# Reshaping an antibody interface with a TetR-type protein

The starting design was an antibody Fv set against a mostly helical face of a bacterial HTH tetR-type domain-containing protein.

Target: MAGRPREFDREKALVKARDFFWQHGYEGTSMSDLVEVLGIASARIYKAFGSKEALFREAVKHYEEHEGGFAIKALQQQNIKAVITQLFQEAIKLYTQTNHAYGCMVVSSASVLSEENQDLLVWMKQQRIQRVKGLIQRFEQAKLDGQLQEDADPEQLGQYYGLVLHGLSVQARDGYSEQMLLSNISLALKNLDQYLVKP

Starting design: VH: EVKLVESEGGLVQPGSSMKFSCTASGFTFNKHRMAWVRQVPGKGLEWVANIYKSGSLIDYLDSLKSRFIISRDNAKNILYLQMSSLKSEDTATYYCARYLSSTLLDYWGQGTTLTVSS VL: DIVMTQSQKFMSTSVGDRVSVTCKASQNVRNYLAWYQQKPGQSPKALIYSAKRRDSGVPDRFTGSGSGTDFTLTINNVQSEDLAYFCQQNYNFQATFGGGTKLEIK

Co-folded model of the target and the binder:
Amino acid sequence: MAGRPREFDREKALVKARDFFWQHGYEGTSMSDLVEVLGIASARIYKAFGSKEALFREAVKHYEEHEGGFAIKALQQQNIKAVITQLFQEAIKLYTQTNHAYGCMVVSSASVLSEENQDLLVWMKQQRIQRVKGLIQRFEQAKLDGQLQEDADPEQLGQYYGLVLHGLSVQARDGYSEQMLLSNISLALKNLDQYLVKP
Amino acid sequence: EVKLVESEGGLVQPGSSMKFSCTASGFTFNKHRMAWVRQVPGKGLEWVANIYKSGSLIDYLDSLKSRFIISRDNAKNILYLQMSSLKSEDTATYYCARYLSSTLLDYWGQGTTLTVSS
Amino acid sequence: DIVMTQSQKFMSTSVGDRVSVTCKASQNVRNYLAWYQQKPGQSPKALIYSAKRRDSGVPDRFTGSGSGTDFTLTINNVQSEDLAYFCQQNYNFQATFGGGTKLEIK
Repeated sequence: MAGRPREFDREKALVKARDFFWQHGYEGTSMSDLVEVLGIASARIYKAFGSKEALFREAVKHYEEHEGGFAIKALQQQNIKAVITQLFQEAIKLYTQTNHAYGCMVVSSASVLSEENQDLLVWMKQQRIQRVKGLIQRFEQAKLDGQLQEDADPEQLGQYYGLVLHGLSVQARDGYSEQMLLSNISLALKNLDQYLVKP
Repeated sequence: EVKLVESEGGLVQPGSSMKFSCTASGFTFNKHRMAWVRQVPGKGLEWVANIYKSGSLIDYLDSLKSRFIISRDNAKNILYLQMSSLKSEDTATYYCARYLSSTLLDYWGQGTTLTVSS
Repeated sequence: DIVMTQSQKFMSTSVGDRVSVTCKASQNVRNYLAWYQQKPGQSPKALIYSAKRRDSGVPDRFTGSGSGTDFTLTINNVQSEDLAYFCQQNYNFQATFGGGTKLEIK
């Protein structure tokens, strides 16, 4: 005769956990903290998500799916300078918003972990490395499309702009304003000009 | 002038391990991304893995990444493929291949055959 | 994984004919598509990159076309050799190949 709603909203619980992990990091978050933030008993958290680690991994995936869309959209533009410019502008906007933790969850929430959490550390390293590979691939595409000078190195460019992108996350968390970060990236954006084919 | 020479293949039993090497000459090895590609009988070409110039960035075919390890020695100009927990499905001719400054594989070795059979 | 499909495993043709070999990607790969040729007993040889650009030394009777998900290698003036043709996407990190198309020359 009818389905019943769940006793709690799993999606809302996931978002609350994600935001708490984003602010405090994986090892800075206890199950007791999660009980308080989610308003549900630990047994129900374990039943819904499996473990603290499983919940964190799911939270990271949720972050990538729901907050990472600007990167996908930016990477689809035709002009490589427009790609990097939009990517950085949207990243700075996300990293400096006050409605969640500053910076990027993938950069900050599990960068240094204890020995028993090394599998998670490796997994998070792979998420960060995937971003750098995406930039490398985009610069390779730009070179194949004739936008980069012949001696431009897409692997070096992708790694360099990945370094800048991750640095923006760190500076946002250190309290740099959106305006300061936009000013700072102007040098990185001008640096790109020396590698572009002139019209 | 460009040469890519794979090490000798062989016949092994399921569950065994095997390591191929590919010796490169005639070009600046550390300025090229390198790949392993295999040709499975009846299925054509299958990309296995690539390794970026420095060796620190690597991509694998998802189904193989738990069992296969690509590596390179830029001082010796050698590309490696370490294969473990081999299955009959891994029977193939394995090619060492070079990327030409892009995603095109412009030079391929002669290939080396691995047979995994009881 | 991006799956590359070459629906025709074999194609019958004659010397001098014009033949079109097709390749379909399971998702949009833009123009990041390569074509390779393989003769029996030999390693593959690069033909086309970026969907449409011939590699150095490739005759102009080979023409690549298409973008997104649907790609074609057109071969004018087919020669008398048994040859196989493979597509490969290089849009993502997996760099997967199609299953190949072999020309059967009458």

All structures and binding effects here were computed, not measured. Numbering is sequential along each chain, and residues without a chain name are the target's.

Heavy-chain R33, K53 and D59 formed salt bridges with E140 and E155, with D153, and with K133, respectively, while heavy-chain Y52 rested on I136 and E155. The light chain hydrogen-bonded to Q137, Q141 and the L144 backbone.

## 1. Light-chain Y49W and Y91H

The framework tyrosine at 49 lay against L144, and the one at 91 bonded to Q137 through its backbone. This candidate was predicted to bind more loosely than the start, which remained the working design. Both contacts survived, leaving the loss unexplained.

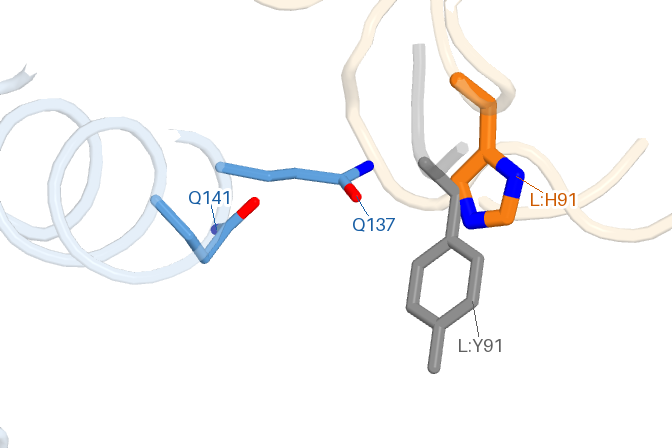
Light-chain Y91H near Q137 and Q141, with the old side chain gray, the new one orange and target residues blue. The close-ups each come from a single predicted structure, whose polar contacts are dashed; a bond that most other predictions lack is treated as absent in the text.

## 2. Heavy-chain S102W

This CDR-H3 serine had no persistent target contact. The tryptophan variant lost a great deal of predicted affinity. It could not be placed reliably, perhaps because the site lacked room for an indole.

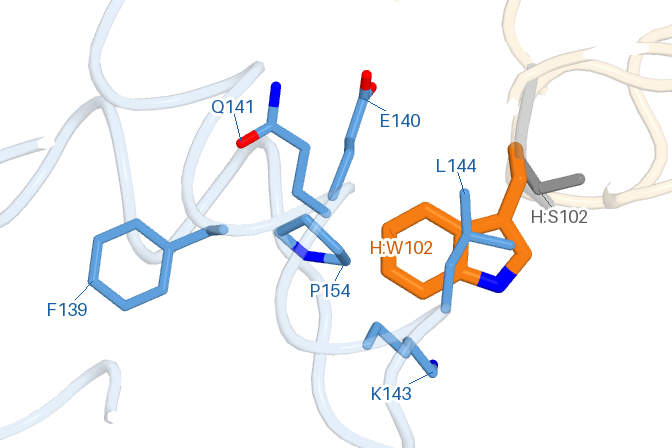
Heavy-chain S102W near F139, E140, K143 and L144.

## 3. Heavy-chain S56L and T103I

The serine had no regular partner, and the threonine grazed L144. With both swaps, computed affinity increased, and the candidate became the working design. The leucine brushed K125, the isoleucine brushed E140, and heavy-chain L57 settled onto I129. Extra nonpolar packing may have helped, though neither swap could be credited alone.

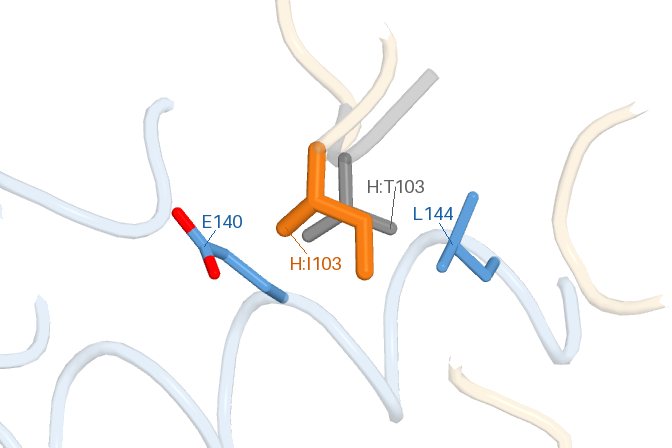
Heavy-chain T103I near E140 and L144.

## 4. Heavy-chain S54G and light-chain R53E

The serine skimmed E155, while the arginine hydrogen-bonded to the L144 backbone. The variant was modelled to bind about equally well and was not kept. Neither new residue held a contact, and light-chain R30 approached the like-charged R138. The lost bond apparently mattered little at this stage.

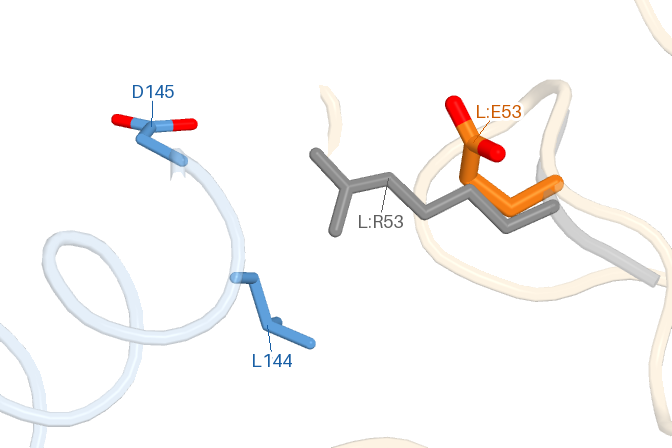
Light-chain R53E near L144 and D145.

## 5. Heavy-chain L57T

This CDR-H2 leucine leaned on I129 and K133. The prediction was a far looser binder than the working design. Threonine reached only K133, and light-chain Y91 lost its backbone bond to Q137. A shorter, more polar side chain probably covered this patch poorly.

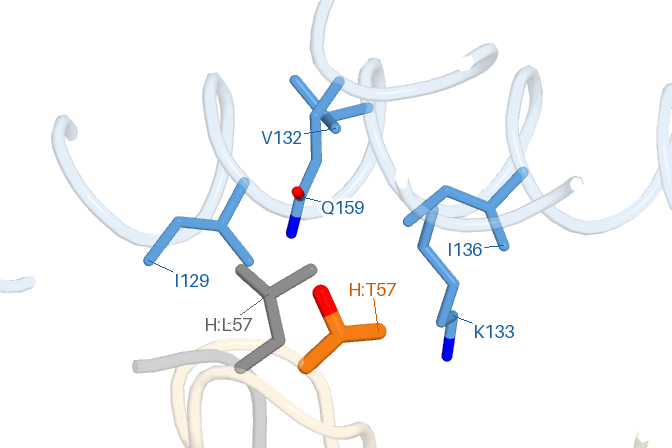
Heavy-chain L57T near I129, V132, K133 and I136.

## 6. Heavy-chain R33H

The CDR-H1 arginine formed a salt bridge with E140. Histidine gave a tighter predicted binder and was carried forward. It hydrogen-bonded to E140, against which heavy-chain S101 now packed, while E155 gained a salt bridge from heavy-chain K53 and a hydrogen bond from heavy-chain S54.

The shorter side chain may have let neighbouring loops settle onto the acidic patch. That apparently outweighed losing the packing of heavy-chain L57 on I129 and the backbone bonds from heavy-chain K53 to E155 and light-chain Y91 to Q137.

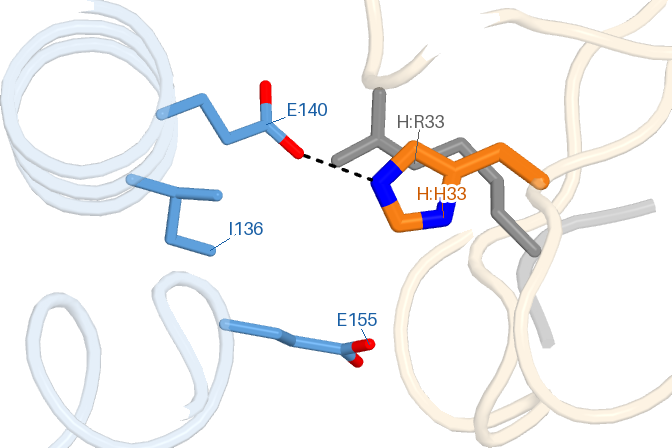
Heavy-chain R33H near I136, E140 and E155.

## 7. Heavy-chain D59R and light-chain N90K

The aspartate paired with K133, and the asparagine's backbone bonded to Q137. This candidate lost predicted affinity heavily and had no dependable pose. Repulsion between the new arginine and K133 was a plausible cause, but the added lysine could also have contributed.

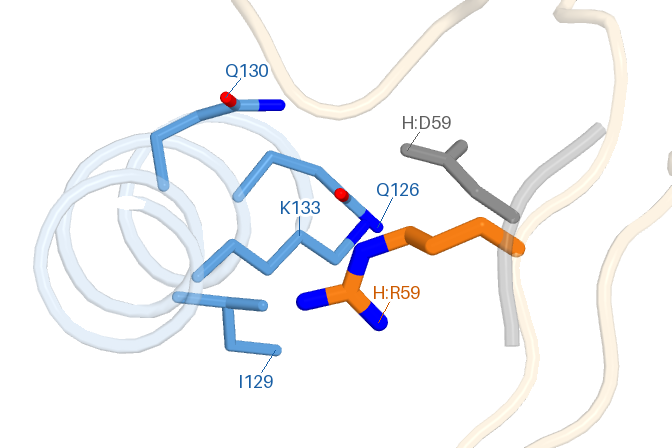
Heavy-chain D59R, laid onto the earlier design's pose, near I129, Q130 and K133.

## 8. Light-chain N90R

The same asparagine, with its backbone bond to Q137, was now swapped alone. With arginine there, expected affinity fell sharply. The bond held, but heavy-chain S102 lost its hydrogen bonds to Q137 and E140, as did light-chain N92 to Q130. The long cation probably disturbed this polar network, and new packing elsewhere on K133 and G134 did not seem to compensate.

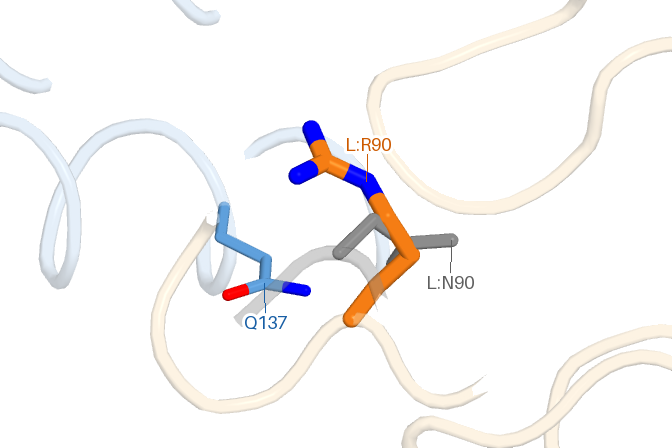
Light-chain N90R beside Q137.

## 9. Heavy-chain S101A and light-chain R30F

The serine rested on E140, while the arginine lay against L75 and bonded to its backbone. The variant was predicted to bind better and became the working design. Alanine preserved the E140 contact, and phenylalanine packed against I72 and Q76. An aromatic ring plausibly suited that partly nonpolar surface, although the two swaps were never separated.

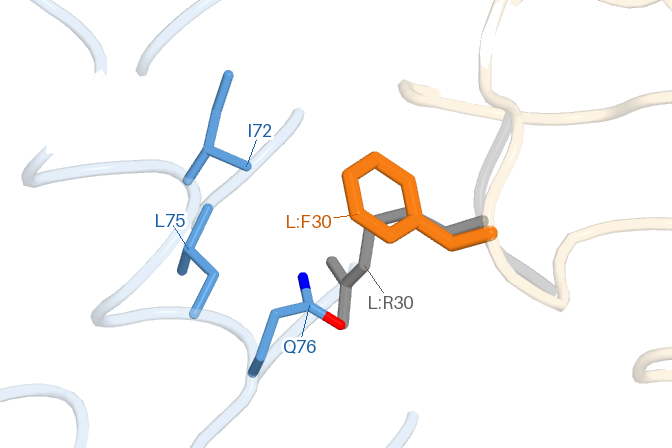
Light-chain R30F near I72, L75 and Q76.

## 10. Heavy-chain K53Q

The lysine formed salt bridges with D153 and E155. The calculation pointed to a looser binder than the working design. Glutamine hydrogen-bonded to D153 and still touched E155, suggesting that the missing positive charge was what mattered.

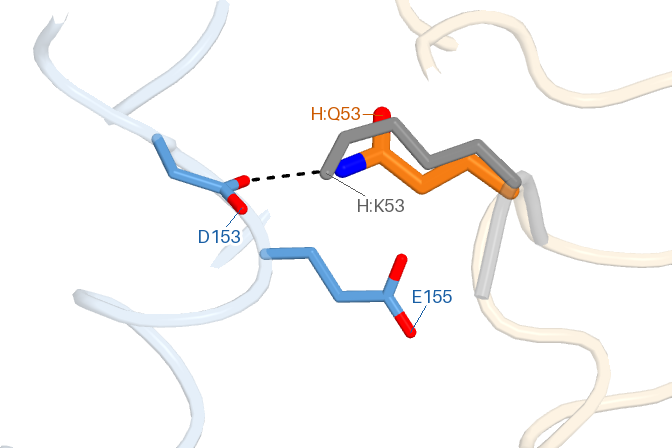
Heavy-chain K53Q beside D153 and E155.

## 11. Heavy-chain I58F and light-chain F93L

The isoleucine's backbone bonded to K133, and the phenylalanine just reached Q137. Together the swaps produced a weaker predicted binder. The backbone bond persisted and the leucine packed against K133, so the contacts offered no clear cause.

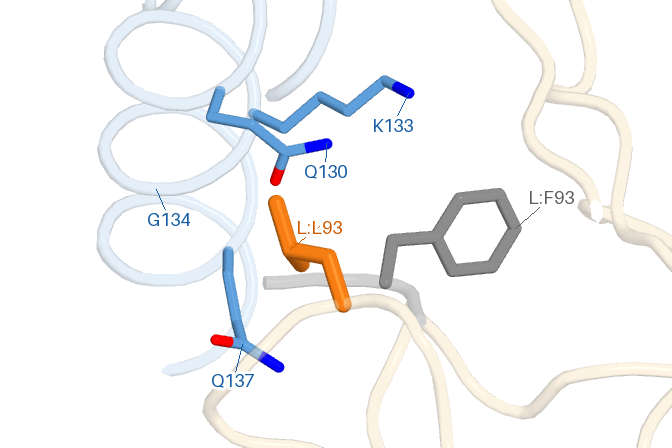
Light-chain F93L near Q130, K133, G134 and Q137.

## 12. Light-chain R53E and F93L

By now the arginine paired with D145, while the phenylalanine still grazed Q137. This variant lost modelled affinity. Glutamate found no partner, and leucine contacted I129 and K133, with a backbone bond to Q130. Heavy-chain D59 lost its bridge to K133, heavy-chain I103 left L144, and light-chain N92 lost its bond to Q137.

An acid near D145 may have been unfavorable, but that swap had earlier been tolerated in another pairing, whereas both candidates containing this leucine fared worse.

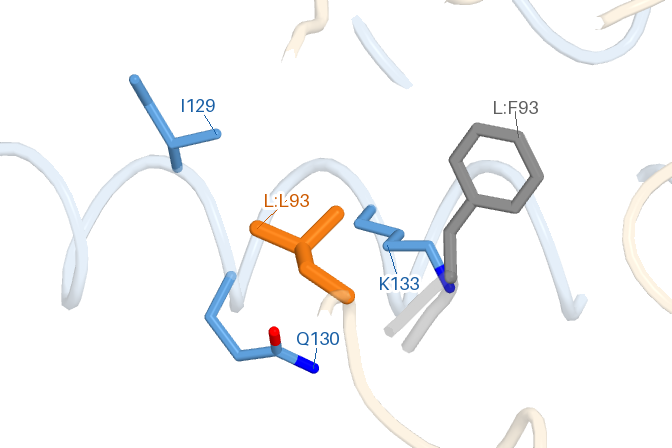
Light-chain F93L near I129, Q130 and K133, with the old binder laid onto the new pose.

## 13. Heavy-chain A101T and light-chain N92G

The alanine sat on E140, and the asparagine's backbone bonded to Q137. With these swaps, predicted affinity decreased. Threonine touched both E140 and L144, while glycine bonded to Q130 instead of Q137. A more flexible CDR-L3 or added bulk in CDR-H3 could have been responsible.

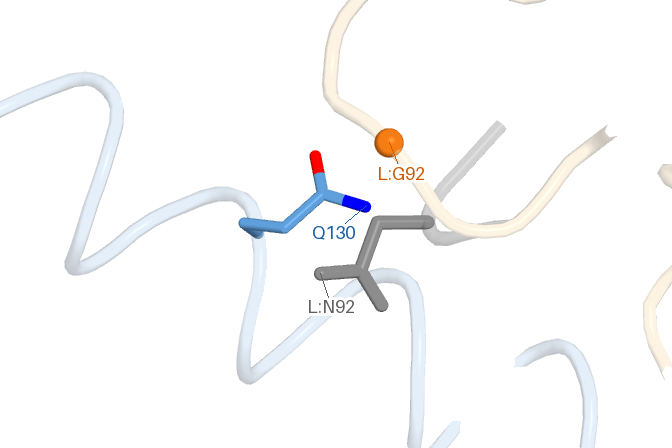
Light-chain N92G near Q130, with the old binder laid onto the new pose.

## 14. Heavy-chain L100K

This leucine made no lasting target contact. The variant was expected to bind about equally well, and the working design stood. Lysine only brushed L144, consistent with a peripheral position.

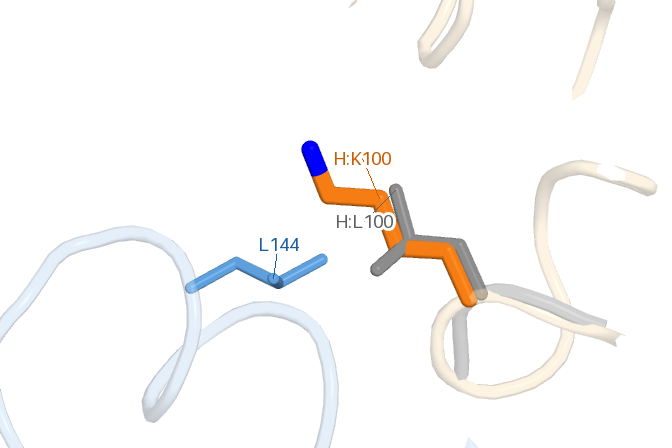
Heavy-chain L100K near L144.

## The final design and what the target wants

Candidate 9 was the best overall, with far better predicted binding than the start and a confidently modelled interface. It carried heavy-chain R33H, S56L, S101A and T103I, plus light-chain R30F.

Final design: VH: EVKLVESEGGLVQPGSSMKFSCTASGFTFNKHHMAWVRQVPGKGLEWVANIYKSGLLIDYLDSLKSRFIISRDNAKNILYLQMSSLKSEDTATYYCARYLASILLDYWGQGTTLTVSS VL: DIVMTQSQKFMSTSVGDRVSVTCKASQNVFNYLAWYQQKPGQSPKALIYSAKRRDSGVPDRFTGSGSGTDFTLTINNVQSEDLAYFCQQNYNFQATFGGGTKLEIK

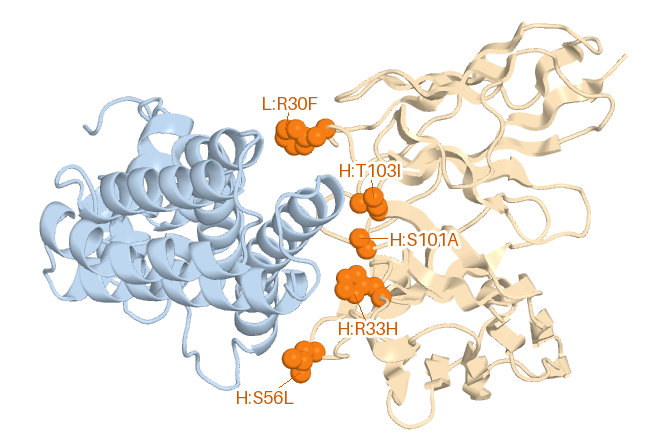
The final complex, with the target pale blue, the binder pale orange and side chains that differ from the start as orange spheres.

The predictions favor matched charges: heavy-chain K53 at D153 and E155, heavy-chain D59 at K133 and, less certainly, light-chain R53 at D145. Around E140, E155 and Q137 they favor compact hydrogen-bonding residues, namely heavy-chain H33, S54 and S102, with the small heavy-chain A101 alongside. The backbones of light-chain N90 and N92 hold Q137, and light-chain Y32 bonds to Q141. Aromatic and aliphatic packing completes the site, with heavy-chain Y52 on I136, heavy-chain I103 on L144 and light-chain F30 on I72.

The predictions argue against great bulk at heavy-chain 102, a long cation at light-chain 90, a short polar residue at heavy-chain 57 and loss of charge at heavy-chain 53. Charge reversal at heavy-chain 59 and leucine at light-chain 93 also look unfavorable, though that evidence comes only from paired swaps.